The target is 8-oxo-dGTP diphosphatase from Ligilactobacillus equi.

Target sequence: MTNTQIRAVAAVIGDGQGRYLMGRRKTDRIAGGKWEFPGGKVEAGESLREALKREIWEELGDQVEIGNLVCSTINHDYPWGQVTISFFAASLSSHHLKQVAASEFIWDTPEKLLQLDVLPASRSVLEELNGG

Starting antibody Fv, numbered sequentially along its heavy (H:) and light (L:) chains: VH: QVQLQQSDAELVKPGASVKISCKASGYIFTRFPIHWAKQKPEQGLEWIGYIKPYNGNPKYNEKFKGKATLTADKSSSTAYMQLNSLTSEDSAVYFCKRALLNHWGQGTTLTVSS VL: DIQMTQSPASLSVSVGETVTITCRASENIDDKLAWYQQKQGKSPQLLVYAATNLADGVPSRFSGSGSGTQYSLKINSLQSEDFGSYYCQHSRRLPRTFGGGTRLEIK

This is the structural model for those sequences.
Amino acid sequence: MTNTQIRAVAAVIGDGQGRYLMGRRKTDRIAGGKWEFPGGKVEAGESLREALKREIWEELGDQVEIGNLVCSTINHDYPWGQVTISFFAASLSSHHLKQVAASEFIWDTPEKLLQLDVLPASRSVLEELNGG
Amino acid sequence: QVQLQQSDAELVKPGASVKISCKASGYIFTRFPIHWAKQKPEQGLEWIGYIKPYNGNPKYNEKFKGKATLTADKSSSTAYMQLNSLTSEDSAVYFCKRALLNHWGQGTTLTVSS
Amino acid sequence: DIQMTQSPASLSVSVGETVTITCRASENIDDKLAWYQQKQGKSPQLLVYAATNLADGVPSRFSGSGSGTQYSLKINSLQSEDFGSYYCQHSRRLPRTFGGGTRLEIK
Repeated sequence: MTNTQIRAVAAVIGDGQGRYLMGRRKTDRIAGGKWEFPGGKVEAGESLREALKREIWEELGDQVEIGNLVCSTINHDYPWGQVTISFFAASLSSHHLKQVAASEFIWDTPEKLLQLDVLPASRSVLEELNGG
Repeated sequence: QVQLQQSDAELVKPGASVKISCKASGYIFTRFPIHWAKQKPEQGLEWIGYIKPYNGNPKYNEKFKGKATLTADKSSSTAYMQLNSLTSEDSAVYFCKRALLNHWGQGTTLTVSS
Repeated sequence: DIQMTQSPASLSVSVGETVTITCRASENIDDKLAWYQQKQGKSPQLLVYAATNLADGVPSRFSGSGSGTQYSLKINSLQSEDFGSYYCQHSRRLPRTFGGGTRLEIK
């Protein structure tokens, strides 16, 4: 079995007031309707940080200031290979979020966000931000 | 580079109080809880609690309520743990740790001796 | 509180052997388990988080497994730098209890 290794990035975007941004996957996608930190796949020739800036612009219509790596996870759930997701601490440059679809984004504390149906990798990060 | 620098070892008498510091650098201090742990040479590790630096809200292991007080100073990016009414049972190495990944302070040795 | 029963408490083995350390939780912890390695005089160092995910820089000879109440850390082909103490810790809820530890010594 040949394993294809895909890299993905996600932004742990905070507002400085203890709240974080989560996005909801569109219902017509794999794991649709579930919540996650914004991000996407790294394209050929991109650095992780370049990919994250591009994905945040595409999803939110905003520029992002990218901080330190928060963690990486390896997801082996795909028959064709694995995905490594790198989570970065981040801040948005403006407060203007462009709507991609209604109700796709929420700002809240980790405690409140943990009540949503969050994808496992993002849930693990939220749990640590919450302290437990 | 993320770094947690703890204050120096302390030698104190029973009944005293001590305040151990944990200075963070290389990341946004308000984004992550700081956890504290106690380790006696023969007894392994105990979780004391955490502090959320953004709002200063702590949570404690019940065993350490009244013994430990956790605070954070956003302006200096420093978390603190105060230990009160010290006894020989408080002699240990104390660690701070940032939530997520592998970011530990170097440890602070506390010796309580008459 | 969730109690973490870690075994064995100590283990004497030779370089090249395979070692398994176990942690049993008193109730389901839903894979919210970390493994730490601690060398004498040093801070604990994260090996595994969320039961199965290797921390960055951890050699592939380490692996975590388990679910529910039973979890294991396996070290294949032990190296001289792997001797030290090992601890599990759950994060299912507060307090975040550690296991009692395993001291891994050279035979």

All structures and binding effects are model predictions, and experiments might show otherwise.

## Mutant 1: H:Pro33

The mutation is H:proline 33 to asparagine, in CDR-H1, where the proline packs against Leu129 of a target helix. The predicted binding verdict is strongly unfavorable, and the starting design remains the template. No reliable binding pose emerges, so contacts cannot explain the loss. These surroundings may depend on proline's rigidity or nonpolar ring.

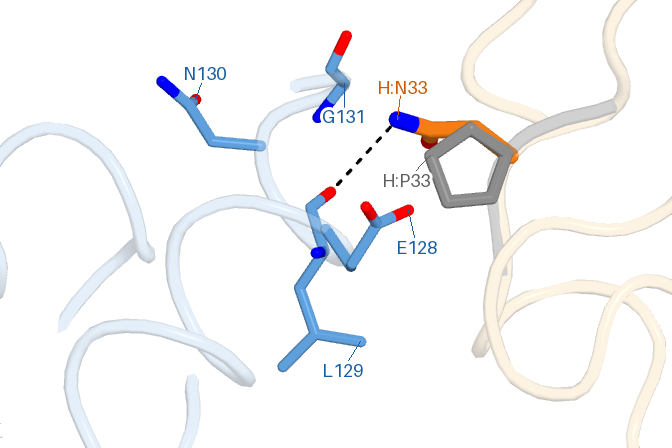
H:proline 33 to asparagine near target Glu128 to Gly131, with the old side chain gray, the new one orange and target residues blue. Only one of the repeated predictions is pictured each time, with dashes for its possible hydrogen bonds; the text counts only contacts that most of the models share.

## Mutant 2: H:Leu100 and H:Asn102

Two CDR-H3 mutations are combined: H:leucine 100 to phenylalanine and H:asparagine 102 to glutamine. The leucine lies against target Val70, Glu128 and Leu129, while the asparagine has no stable contact. This variant is predicted to bind more strongly than the template and replaces it.

H:Phe100 keeps those partners and adds target Cys71 and Val125, while H:Gln102 makes no lasting contact. L:Tyr49 gains target Cys71, and H:Leu101 loses target Val70. The ring plausibly fills the nonpolar space between strand and helix better, although neither mutation is tested alone.

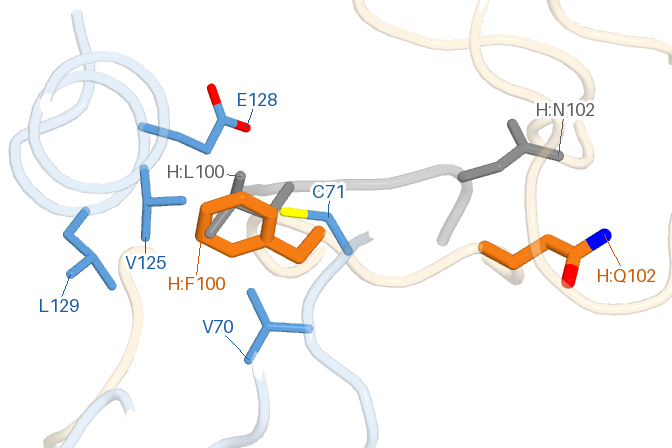
H:leucine 100 to phenylalanine and H:asparagine 102 to glutamine, with target Val70, Cys71, Val125, Glu128 and Leu129.

## Mutant 3: H:Ala99

This mutant changes H:alanine 99 to leucine in CDR-H3, where the alanine rests on target Glu128. Predicted affinity decreases sharply relative to the template, which is retained. The complex cannot be modelled with confidence, perhaps because a branched side chain has no room so close to the helix.

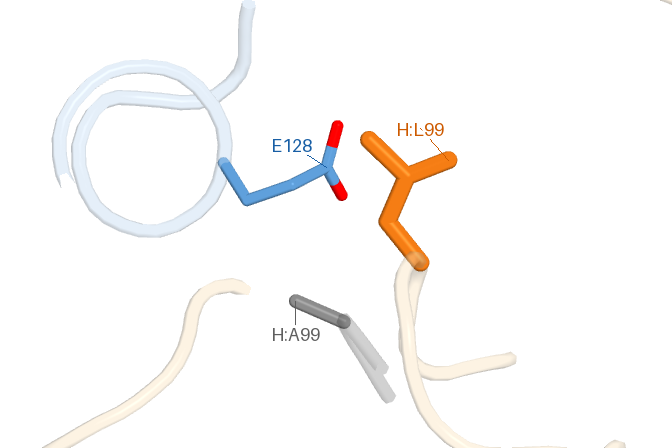
H:alanine 99 to leucine beside target Glu128.

## Mutant 4: H:Arg31

The CDR-H1 mutation is H:arginine 31 to phenylalanine. The arginine packs on target Gly14 and Tyr20, and hydrogen-bonds to target Ser91 and the Ala90 backbone. Its own backbone bonds to target Tyr20. The computed verdict is a gain, and the mutant becomes the template.

H:Phe31 gives up the side-chain hydrogen bonds, keeps the backbone bond, and covers target Gly14, Gly16, Ala89 and Ala90. Elsewhere, H:Phe32 reaches target Ala89, and H:Val2 and H:Arg98 engage target Asn68. This patch of small residues probably suits a flat, uncharged group better than a long, charged one.

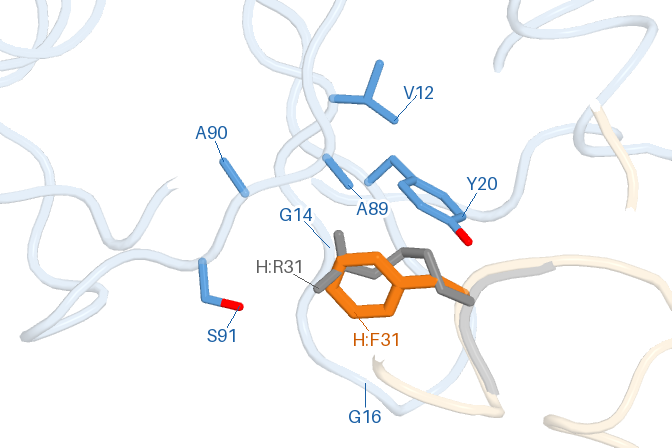
H:arginine 31 to phenylalanine, with target Gly14, Gly16, Tyr20, Ala89, Ala90 and Ser91.

## Mutant 5: H:Phe100

The mutation is H:phenylalanine 100 to tryptophan. The phenylalanine touches target Val70, Cys71, Val125, Glu128 and Leu129, and its backbone hydrogen-bonds to target Glu128. The change produces much weaker predicted binding and is discarded.

Tryptophan keeps these contacts except target Leu129. H:Ala99 also leaves target Glu128, and H:Arg98 loses its bond to target Asn68. The double ring appears too large to fit without shifting the loop.

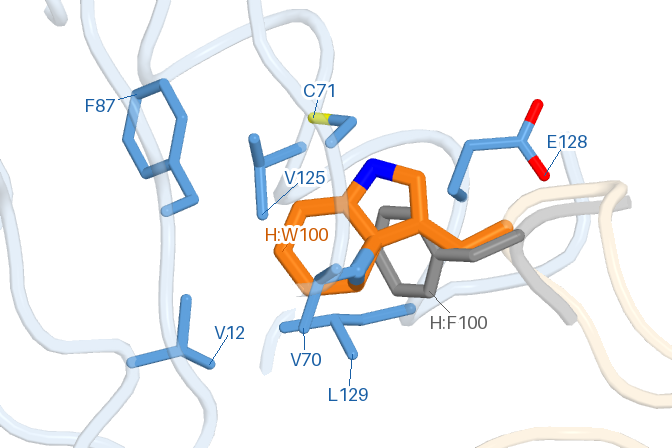
H:phenylalanine 100 to tryptophan, with target Val70, Cys71, Val125, Glu128 and Leu129.

## Mutant 6: H:Ala99

Changing H:alanine 99 to glycine removes the methyl group from a residue that packs on target Glu128. The substitution greatly reduces predicted affinity, so the template stands.

Glycine only grazes target Glu128. H:Phe100 loses target Val70 and H:Arg98 loses target Asn68, although H:Pro33 and H:His35 pick up target Gly131. Taken with the leucine result, this suggests that alanine is small enough to fit yet still steadies the loop.

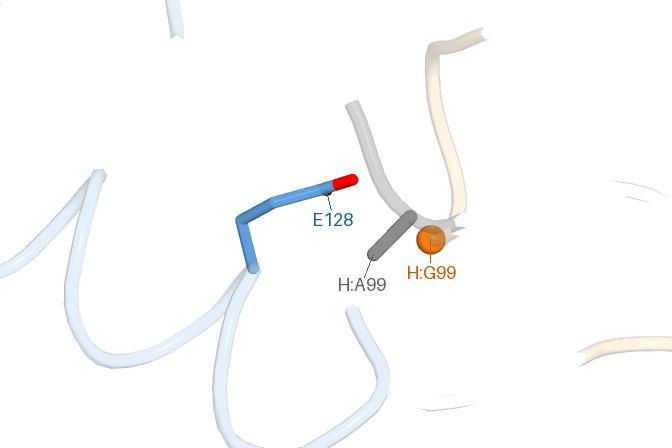
H:alanine 99 to glycine beside target Glu128.

## Mutant 7: H:Phe31 and H:Phe100

This mutant pairs H:phenylalanine 31 to methionine with H:phenylalanine 100 to tyrosine. The first ring covers the target's glycine and alanine patch, and the second sits between its strand and helix. The predicted verdict on the pair is strongly unfavorable, and neither mutation is kept.

H:Met31 packs on target Val12 and Tyr20 instead of the patch. H:Tyr100 loses target Leu129 and the backbone bond to target Glu128. Either change could be responsible.

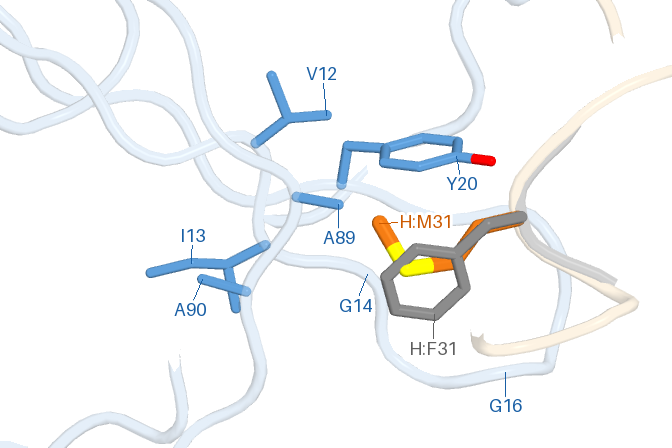
H:phenylalanine 31 to methionine, with target Val12, Gly14, Gly16, Tyr20, Ala89 and Ala90.

## Mutant 8: H:Ile28 and H:Phe31

The CDR-H1 mutations are H:isoleucine 28 to threonine and H:phenylalanine 31 to glutamine. The isoleucine only brushes target Ser91, whereas the phenylalanine covers target Gly14, Gly16, Ala89 and Ala90. The variant is predicted to bind about as well as the template, which stays in place.

H:Thr28 remains marginal, near target Gly16. H:Gln31 packs on target Gly14 and Tyr20 and hydrogen-bonds to the Gly14 backbone, which may compensate for the missing ring.

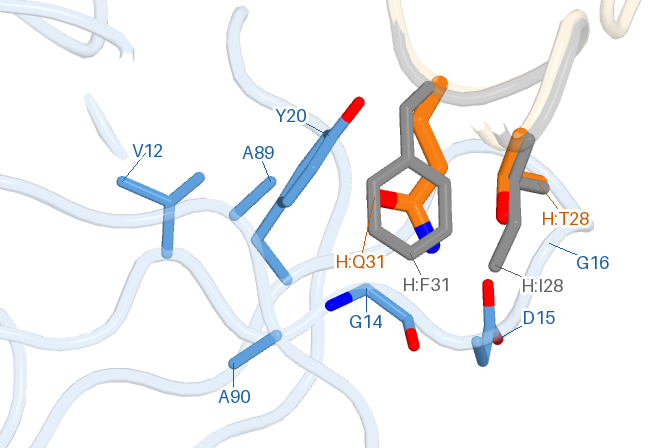
H:isoleucine 28 to threonine and H:phenylalanine 31 to glutamine, with target Gly14, Gly16, Tyr20, Ala89 and Ala90.

## Mutant 9: H:Phe31 and H:Phe100

Here H:phenylalanine 31 to valine accompanies H:phenylalanine 100 to isoleucine, replacing the rings on the glycine and alanine patch and between strand and helix. Computed affinity falls steeply against the template, and the pair is dropped.

H:Val31 contacts only target Tyr20. H:Ile100 loses target Cys71, Val125 and the backbone bond to Glu128. These smaller, branched side chains probably underfill their sites, but their effects cannot be separated.

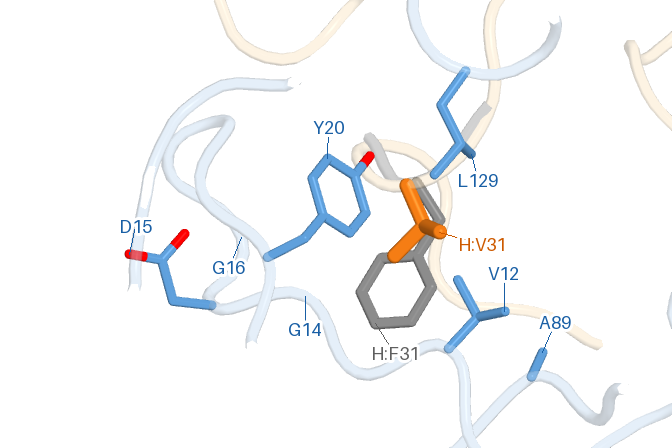
H:phenylalanine 31 to valine, with target Gly14, Gly16, Tyr20 and Ala89.

## Mutant 10: H:Phe32 and H:Arg98

The mutations are H:phenylalanine 32 to leucine in CDR-H1 and H:arginine 98 to threonine in CDR-H3. The phenylalanine packs on target Val70, Ala89 and Leu129, and the arginine hydrogen-bonds to target Asn68. The modelled verdict is a large loss, leaving the template unchanged.

H:Leu32 scarcely reaches target Leu129, and H:Thr98 has no persistent partner. Both seem too short, though the share of each is unknown.

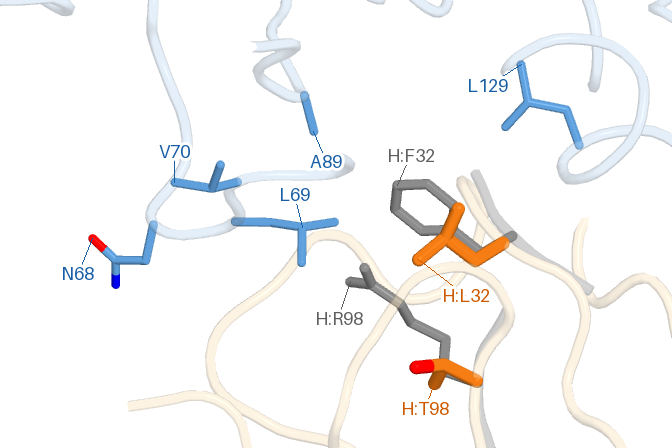
H:phenylalanine 32 to leucine and H:arginine 98 to threonine, with target Asn68, Val70, Ala89 and Leu129.

## Mutant 11: H:Phe31

The mutation H:phenylalanine 31 to histidine puts a smaller, polar ring at the position covering target Gly14, Gly16, Ala89 and Ala90. It leaves predicted binding essentially unaltered, and the template keeps phenylalanine.

Histidine loses both alanines but retains target Gly14 and the backbone bond to Tyr20, and it hydrogen-bonds to the target's Gly16 backbone. As with glutamine, a polar bond appears to offset reduced packing.

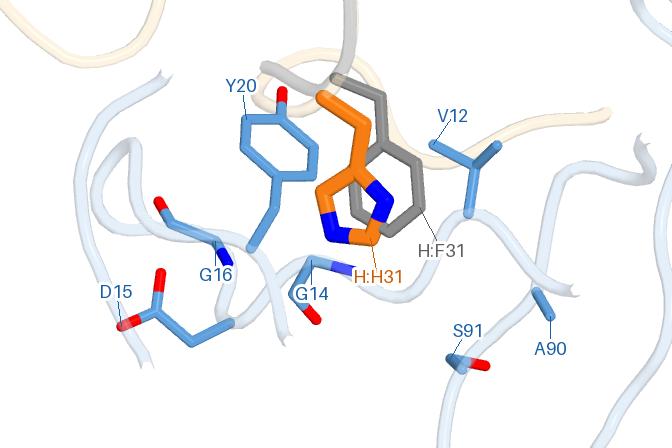
H:phenylalanine 31 to histidine, with target Gly14, Gly16, Tyr20 and Ala90.

## Mutant 12: H:Pro33

The mutation H:proline 33 to asparagine is now made in the template carrying H:Phe31, H:Phe100 and H:Gln102. The proline still packs on target Leu129. The substitution enhances predicted affinity and is carried forward.

H:Asn33 hydrogen-bonds to the target's Leu129 backbone near the end of the helix. H:Tyr50 gains a bond to the target's Gly132 backbone, while H:Lys52 loses some contact with target Asn130. The contrast with mutant 1 suggests that asparagine helps only once the intervening mutations secure the pose.

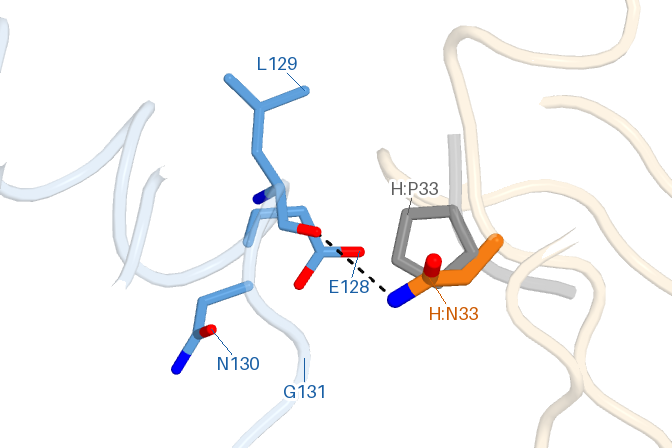
H:proline 33 to asparagine, with target Glu128, Leu129, Asn130 and Gly131.

## Mutant 13: L:Arg96

This mutant changes L:arginine 96 to histidine in CDR-L3. The arginine forms a salt bridge with target Glu128 and a hydrogen bond to the target's Gly131 backbone. The predicted binding verdict is unfavorable, and arginine is retained.

Histidine makes neither bond and only skims target Gly131. The contacts of H:Arg98 and H:Ala99 also lapse. Being shorter and mostly uncharged, histidine is probably a poor partner for the glutamate.

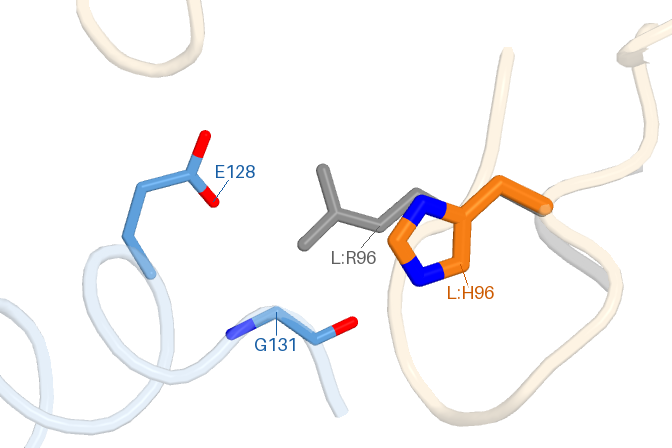
L:arginine 96 to histidine, with target Glu128 and Gly131.

## Mutant 14: H:Phe100

The single mutation H:phenylalanine 100 to tyrosine adds a hydroxyl to the ring lying among target Val70, Cys71, Val125, Glu128 and Leu129. The variant is predicted to be a far weaker binder than the template and is set aside.

No dependable pose is obtained. The hydroxyl may be hard to bury in this tight, largely nonpolar site, which could also account for mutant 7.

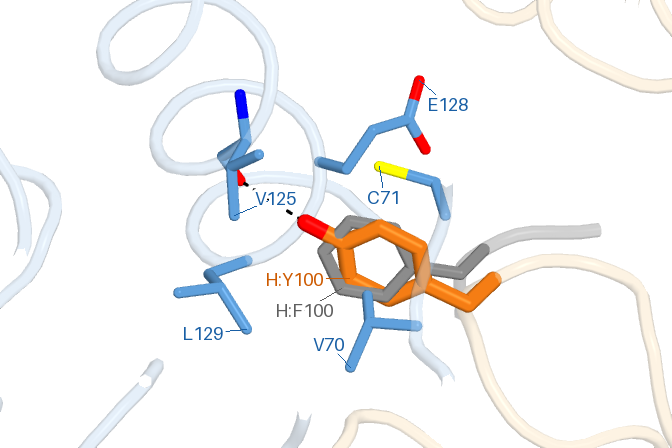
H:phenylalanine 100 to tyrosine, with target Val70, Cys71, Val125, Glu128 and Leu129.

## Mutant 15: L:Leu94

The mutation is L:leucine 94 to phenylalanine in CDR-L3, where leucine packs on the target's terminal Gly132. Expected affinity decreases greatly relative to the template, which is kept.

The ring packs on target Gly131 instead, and H:His35 bonds to the target's Gly132 backbone. H:Asn33 loses its hydrogen bond, H:Phe31 loses target Gly16, and H:Phe32 loses target Ala89. The added bulk may displace the target's tail and unsettle CDR-H1.

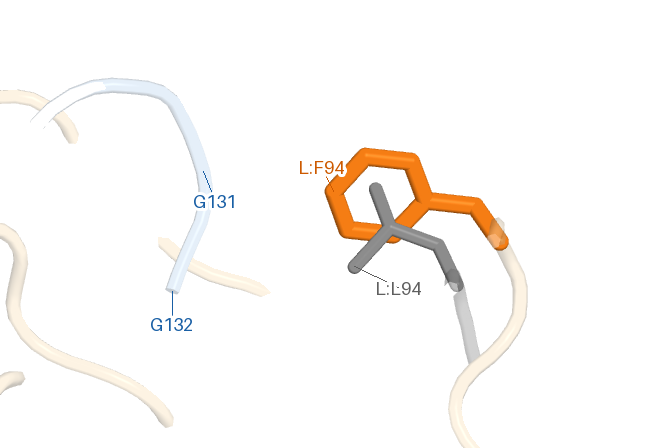
L:leucine 94 to phenylalanine, with target Gly131 and Gly132.

## Final design

Mutant 12 is the best overall, with a confidently modelled interface and much stronger predicted binding than the starting design. It carries H:Phe31, H:Asn33, H:Phe100 and H:Gln102.

Final sequence: VH: QVQLQQSDAELVKPGASVKISCKASGYIFTFFNIHWAKQKPEQGLEWIGYIKPYNGNPKYNEKFKGKATLTADKSSSTAYMQLNSLTSEDSAVYFCKRAFLQHWGQGTTLTVSS VL: DIQMTQSPASLSVSVGETVTITCRASENIDDKLAWYQQKQGKSPQLLVYAATNLADGVPSRFSGSGSGTQYSLKINSLQSEDFGSYYCQHSRRLPRTFGGGTRLEIK

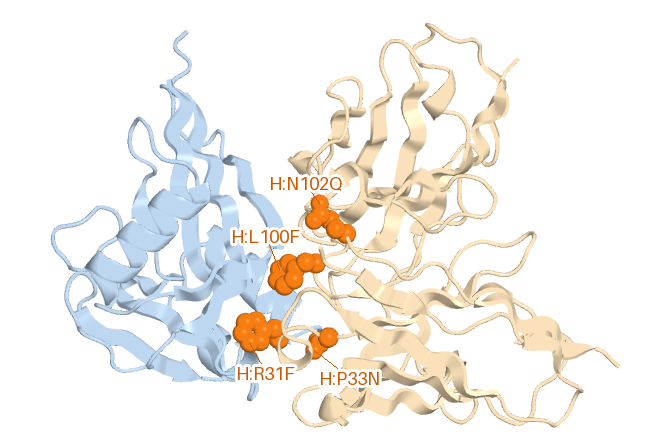
The final complex, with the target pale blue, the binder pale orange and side chains that differ from the start as orange spheres.

The predictions favor a nonpolar core in which H:Phe100 and H:Phe32 cover target Val70, Cys71, Ala89, Val125 and Leu129. Phenylalanine is preferred at H:100, with a small alanine beside it at H:99. Position H:31 is more tolerant: it accepts phenylalanine lying on the glycine and alanine patch, or histidine, and apparently glutamine, bonding to the target backbone.

Around this core, the predictions favor a long, positive side chain at L:96 for target Glu128, and asparagine at H:33 for the target's Leu129 backbone, but only in the improved template. The model also retains H:Arg98 on target Asn68 and L:Lys32 on target Glu127, though neither is tested alone.

The predictions disfavor tryptophan or tyrosine at H:100, leucine or glycine at H:99, histidine at L:96 and phenylalanine at L:94. They also disfavor shrinking H:31 and H:100 to branched side chains together, or shortening H:32 and H:98 together.